The starting design is a 66-residue minibinder that lays two helices against its target, a restriction endonuclease from Bacilli. All structures and binding effects described here come from computation, and none was measured in a laboratory.

Target sequence: MENQENYNASSFDDLISQINETAQDVQRERGTLFERLVLAYLKNEPTYKNLYKNVWLLKDVPSEFNISKKDLGVDLVAEQQNGDLVAIQAKFNKGKIGKSEINSFVAELGSTYYTRGLIIATVDEWNSNARATIDKNEKGIEIIGLSDFEMLPSK

Starting design: RRRRRRRRSDDEDELEELLEGATEFIQQLERARAASGGEASEEDLEEIEALRIVLRALRRILARRR

The binder's first helix rests Leu18, Ala22 and Phe25 on a target helix bearing Leu33, Arg36 and Leu37. Its second helix runs from the target's Phe92 and Lys94, past Leu37 and Phe149, to Asn44. This design is the current lead until a variant improves on it, and every mutation is made in the binder.

What does Leu58Ala + Arg60Phe do? In the second helix, Leu58 packs against target Leu37, Ala40 and Tyr41, while Arg60 touches target Leu152 and hydrogen-bonds to the backbone of Phe149. The variant is predicted to bind much more weakly, and it has no reliable pose. Alanine probably leaves a hydrophobic gap, and phenylalanine cannot make the hydrogen bond, so either could be responsible.

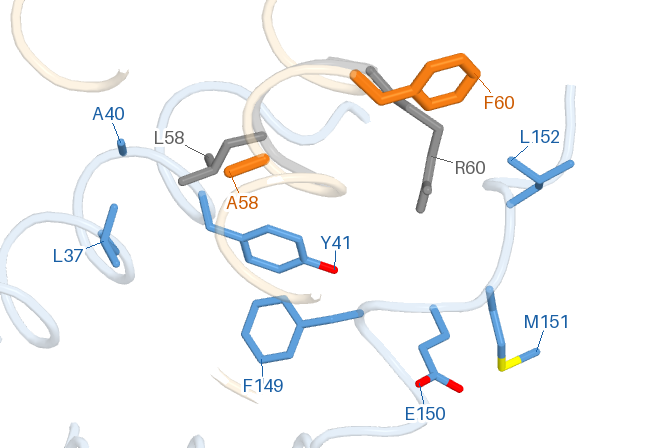
Leu58Ala + Arg60Phe laid onto the earlier pose near target Leu37, Tyr41 and Phe149, with old side chains gray, new ones orange and target residues blue. These views use one predicted model apiece and draw its polar contacts as dashes; the discussion ignores those that don't recur across predictions.

How does Leu58Phe + Arg65Ser fare? It enlarges the same leucine and replaces an arginine at the end of the second helix that hydrogen-bonds to target Asn44 and lies near target Lys49. Computed binding goes down sharply. No trustworthy pose remains to inspect, though a rigid ring may fit poorly where leucine sat.

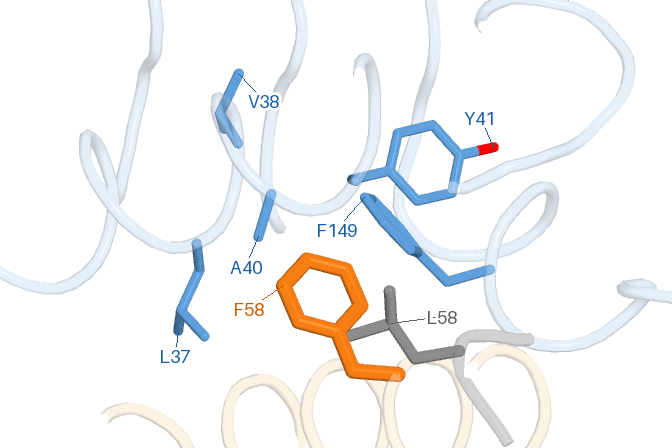
Leu58Phe near target Leu37, Ala40 and Tyr41.

What about Arg65Met alone? This again removes the arginine that bonds to target Asn44 beside the like charge of Lys49. Predicted binding is improved, and the variant becomes the current lead. Methionine packs against Asn44, while binder Ile53 and Arg64 lose their contacts with target Phe149 and Pro153, respectively. Relief of charge repulsion plausibly outweighs the lost hydrogen bond. Serine also removed that charge, but Leu58Phe may have masked any benefit.

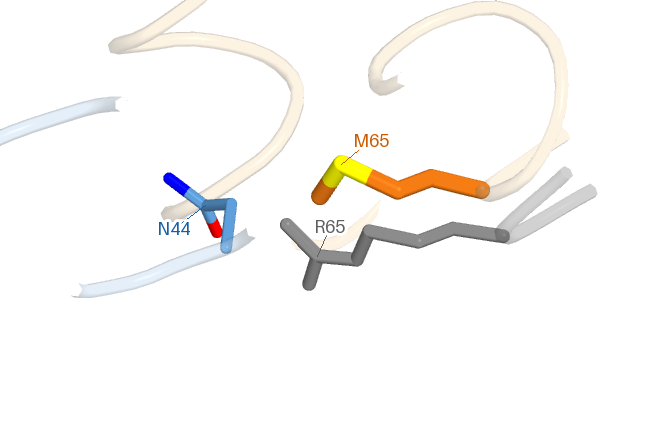
Arg65Met beside target Asn44.

What follows from Leu51Lys + Leu55Tyr? These second-helix leucines touch target Phe92 and Leu37, respectively. The predicted effect is strongly negative, and the binder's placement becomes uncertain. A charge and a bulky polar ring may both be awkward on this hydrophobic surface.

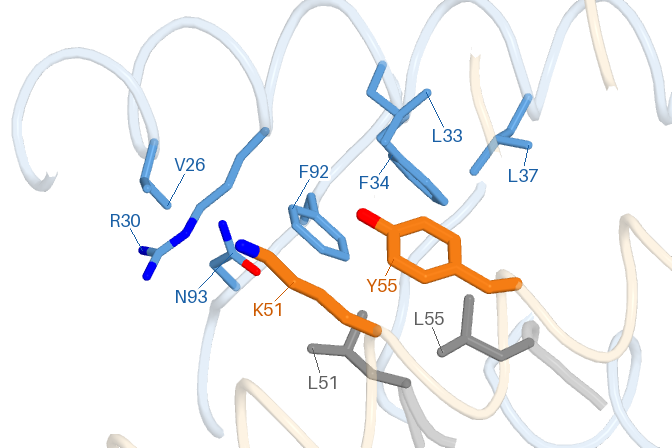
Leu51Lys + Leu55Tyr near target Leu33, Leu37 and Phe92.

How does the target respond to Leu18Trp + Leu55Met? Both leucines contact target Leu37, and Leu18, on the first helix, also meets Arg36. This variant is predicted to bind far worse, with no dependable pose. Both replacements are hydrophobic, so shape is the likelier problem, perhaps the bulk of tryptophan.

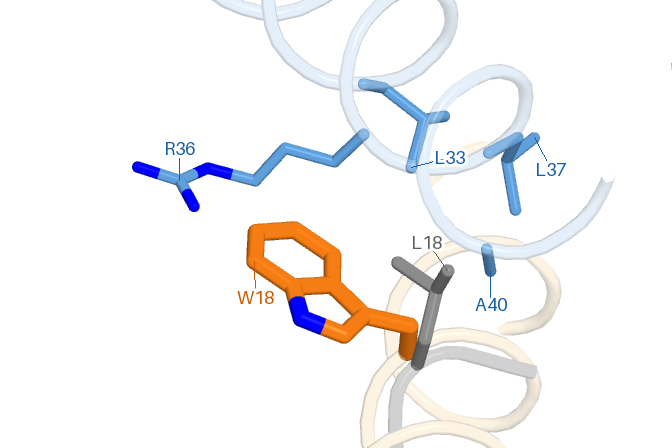
Leu18Trp near target Leu33, Arg36 and Leu37.

What happens with Ala22Phe + Glu47Gly? Ala22 in the first helix sits against target Leu33, and Glu47 in the second lies on target Phe92 and Lys94. Computed binding drops steeply, and no clear binding position emerges. Phenylalanine may crowd a tight spot, while glycine gives up side-chain contacts and tends to destabilize helices.

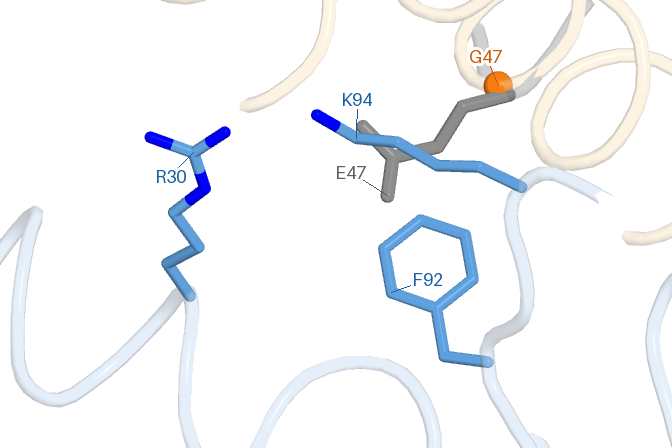
Glu47Gly laid onto the earlier pose near target Arg30, Phe92 and Lys94.

Does Leu18Ile + Gln28Asn make a difference? Leu18 touches target Arg36 and Leu37, whereas Gln28, on the same helix, has no consistent partner. Predicted binding is essentially unchanged, so the current lead stays. Isoleucine keeps both contacts and asparagine only grazes target Val26. Position 18 appears to accept another aliphatic side chain of the same size.

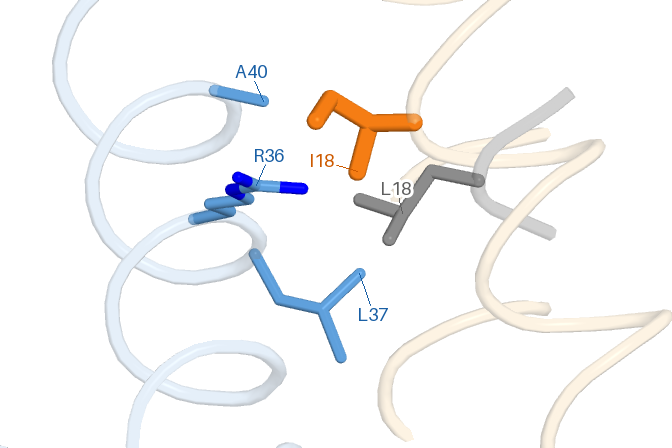
Leu18Ile beside target Arg36, Leu37 and Ala40.

Where does Glu14Asp + Leu51Lys take the design? Glu14 in the first helix brushes target Lys43, and Leu51 rests on target Phe92. Predicted binding is greatly reduced. Aspartate makes no lasting contact, and the lysine lies against target Leu33 and Leu37. Binder Asp44 loses its salt bridge to target Lys94, and Glu47 also loses touch with that lysine. Both variants carrying Leu51Lys fare badly, which suggests a cost for placing charge among hydrophobic residues, although neither isolates it.

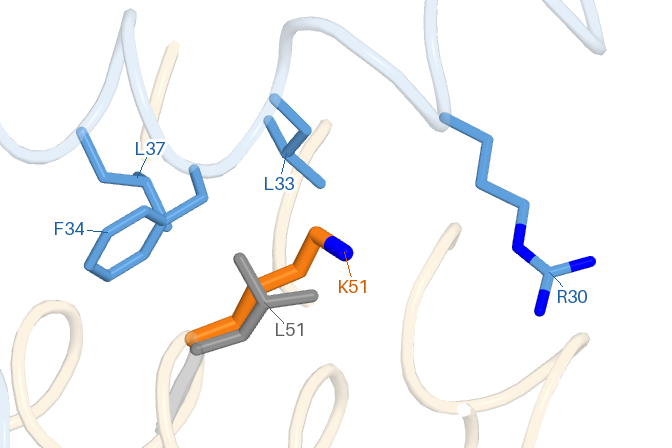
Leu51Lys near target Leu33, Phe34 and Leu37, with the old binder laid onto the new pose.

What is the effect of Leu58Arg + Ile61His? Leu58 covers target Leu37, Ala40 and Tyr41, and Ile61, a helical turn further on, meets target Tyr41, Asn44 and Glu45. The variant is predicted to bind much worse and cannot be placed with confidence. Putting polar groups at both positions probably spoils the hydrophobic packing around Tyr41.

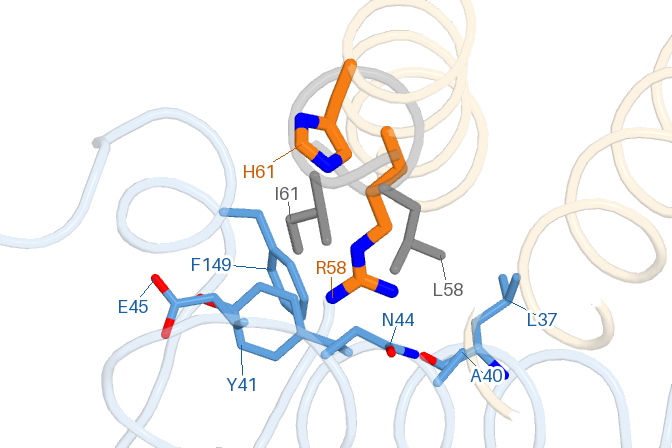
Leu58Arg + Ile61His laid onto the earlier pose near target Leu37, Tyr41 and Asn44.

How does Ala22Leu + Ala57Gly turn out? The first alanine contacts target Leu33, and the second, on the other helix, target Phe149. Computed binding goes down by a large margin. The pose shifts: Leu22 meets target Leu37, and Gly57 only skims target Phe149 and Leu152. Binder Arg64 regains target Pro153, but Phe25, Leu55 and Leu58 lose target Glu29, Leu37 and Ala40, respectively. Extra bulk at position 22 may displace the binder, though the glycine could also loosen its helix.

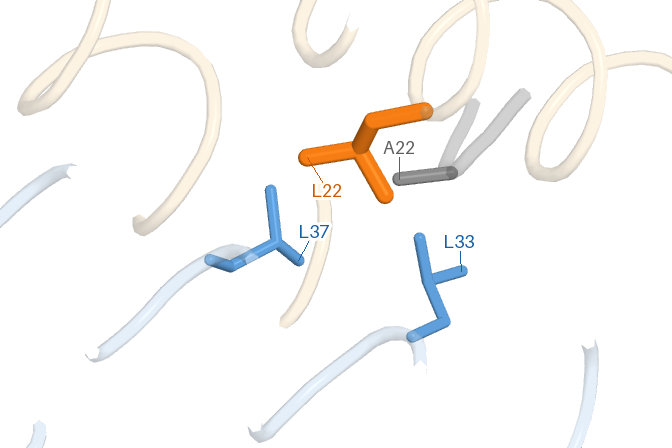
Ala22Leu near target Leu33 and Leu37.

What comes of Glu43Ala + Leu58Ala? Both shorten second-helix side chains, one lying against target Lys94 and the other against target Leu37, Ala40 and Tyr41. The predicted effect is heavily negative, again without a credible pose. Leu58Ala has now appeared in two poor variants with different partners, making lost packing at position 58 the main suspect.

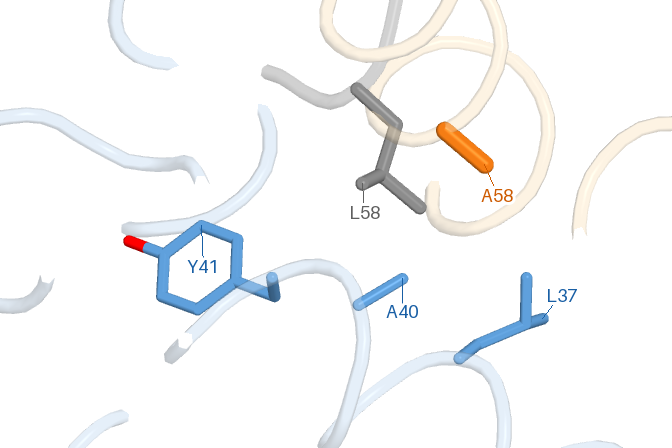
Leu58Ala near target Leu37, Ala40 and Tyr41.

What changes with Ile53Gln + Arg60Met? In the current lead's second helix, Ile53 contacts target Leu146 and Glu150, and Arg60 touches target Leu152. The variant is predicted to bind more weakly. Glutamine keeps both neighbors and adds a hydrogen bond to Glu150, but methionine finds no stable contact. The new bond may not repay the loss of a hydrophobic side chain at position 53 and of the contact at position 60.

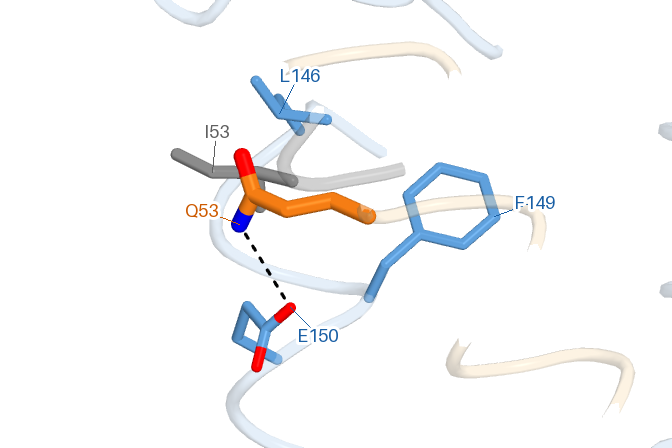
Ile53Gln near target Leu146, Phe149 and Glu150.

Does Glu43Gln matter on its own? The glutamate lies against target Lys94. Computed binding stays about level, and the mutation is not kept. Glutamine makes the same contact, so the negative charge seems to contribute little here.

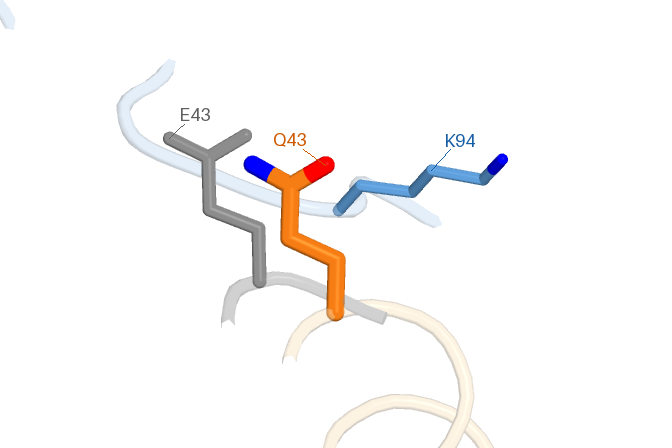
Glu43Gln beside target Lys94.

What does Gln28Lys + Ala50Lys bring? Gln28 has no regular contact, while Ala50 in the second helix touches target Thr122 and Leu146. The variant is predicted to bind more tightly and takes over as the current lead. Lys28 forms a salt bridge with target Glu29. Lys50 keeps alanine's contacts, adds target Phe92, and hydrogen-bonds to the backbone of target Asn93, Lys94 and Thr122. Its long chain seems suited to crossing a hydrophobic surface and delivering an amino group to loop carbonyls, but either lysine could account for the gain.

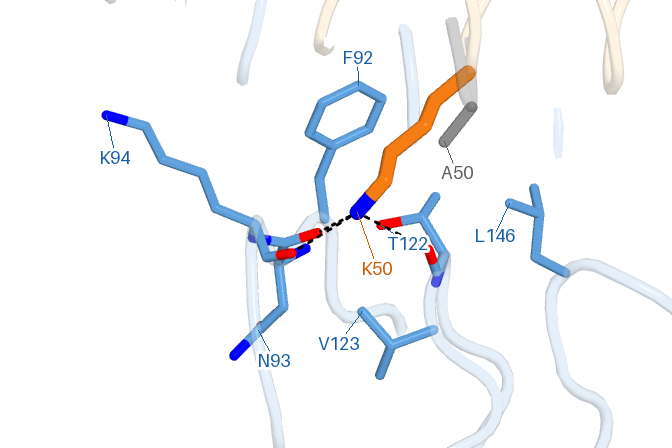
Ala50Lys among target Phe92, Asn93, Lys94, Thr122 and Leu146.

How does Glu43Gln + Leu58Ile compare? Glu43 still meets target Lys94, and Leu58 still meets target Leu37, Ala40 and Tyr41. Predicted binding is about the same, and neither mutation is carried forward. Gln43 keeps its contact, and Ile58 retains Ala40 and Tyr41 but loses Leu37. Binder Ala57 gains target Tyr41, while Arg64 gains target Pro46 and a salt bridge to Glu45, which may compensate. Position 58 appears to tolerate a hydrophobic side chain of leucine's size.

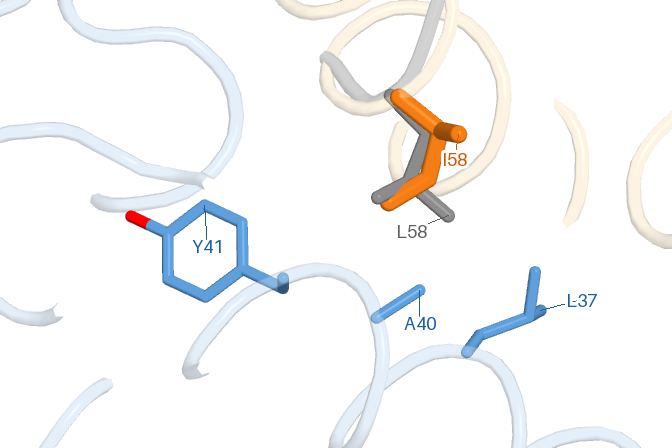
Leu58Ile near target Leu37, Ala40 and Tyr41.

What results from Gly21Glu + Glu47Gln? Gly21 in the first helix has no steady partner, and Glu47 now packs against target Arg30 and Phe92, forming a salt bridge with the arginine. Computed binding goes up, making this the current lead. Glu21 forms a salt bridge with target Arg36, and Gln47 keeps its packing while hydrogen-bonding to Arg30. The added charge pair may help, as may replacing glycine in a helix, but the two mutations' shares cannot be separated.

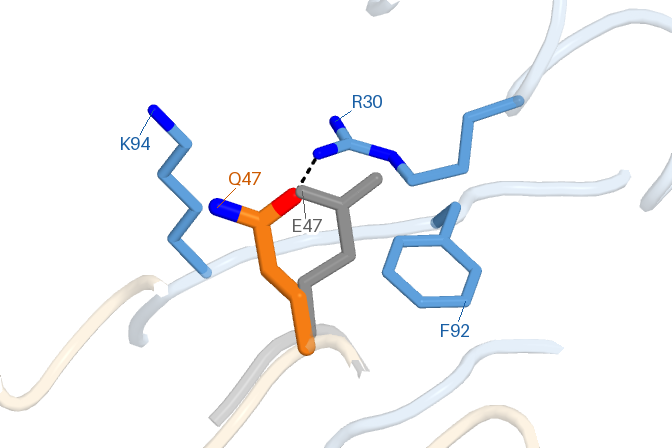
Glu47Gln near target Arg30, Phe92 and Lys94.

That variant is the best overall. It carries Gly21Glu + Gln28Lys + Glu47Gln + Ala50Lys + Arg65Met, has a confidently modelled interface, and is predicted to bind far better than the starting design.

Final design: RRRRRRRRSDDEDELEELLEEATEFIQKLERARAASGGEASEEDLEQIEKLRIVLRALRRILARMR

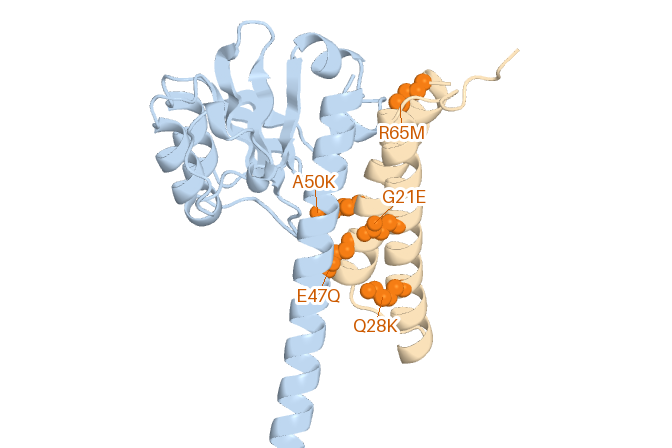
The whole final complex, with the target pale blue, the binder pale orange and the side chains that differ from the start shown as orange spheres.

For this target, the predictions favor a closely fitted hydrophobic center. Binder Leu18, Phe25, Leu51, Val54, Leu55, Leu58 and Ile61 cover target Leu33, Leu37, Tyr41, Phe92 and Phe149. Leucine or isoleucine serves at positions 18 and 58, and small alanines suit positions 22 and 57. Ile53 and Arg60 appear worth keeping near target Glu150.

Around that center, the predictions favor matched polar partners: binder Glu21 for target Arg36, Lys28 for Glu29, Gln47 for Arg30, and Lys50 for the loop backbone near Asn93 and Thr122. Position 65 does better with neutral methionine than with arginine near target Lys49, and position 43 accepts glutamate or glutamine. Although the evidence comes from paired mutations, the predictions argue against charge at positions 51 and 58, added bulk at 18, 22, 55 and 58, alanine at 58, and new glycines in the second helix.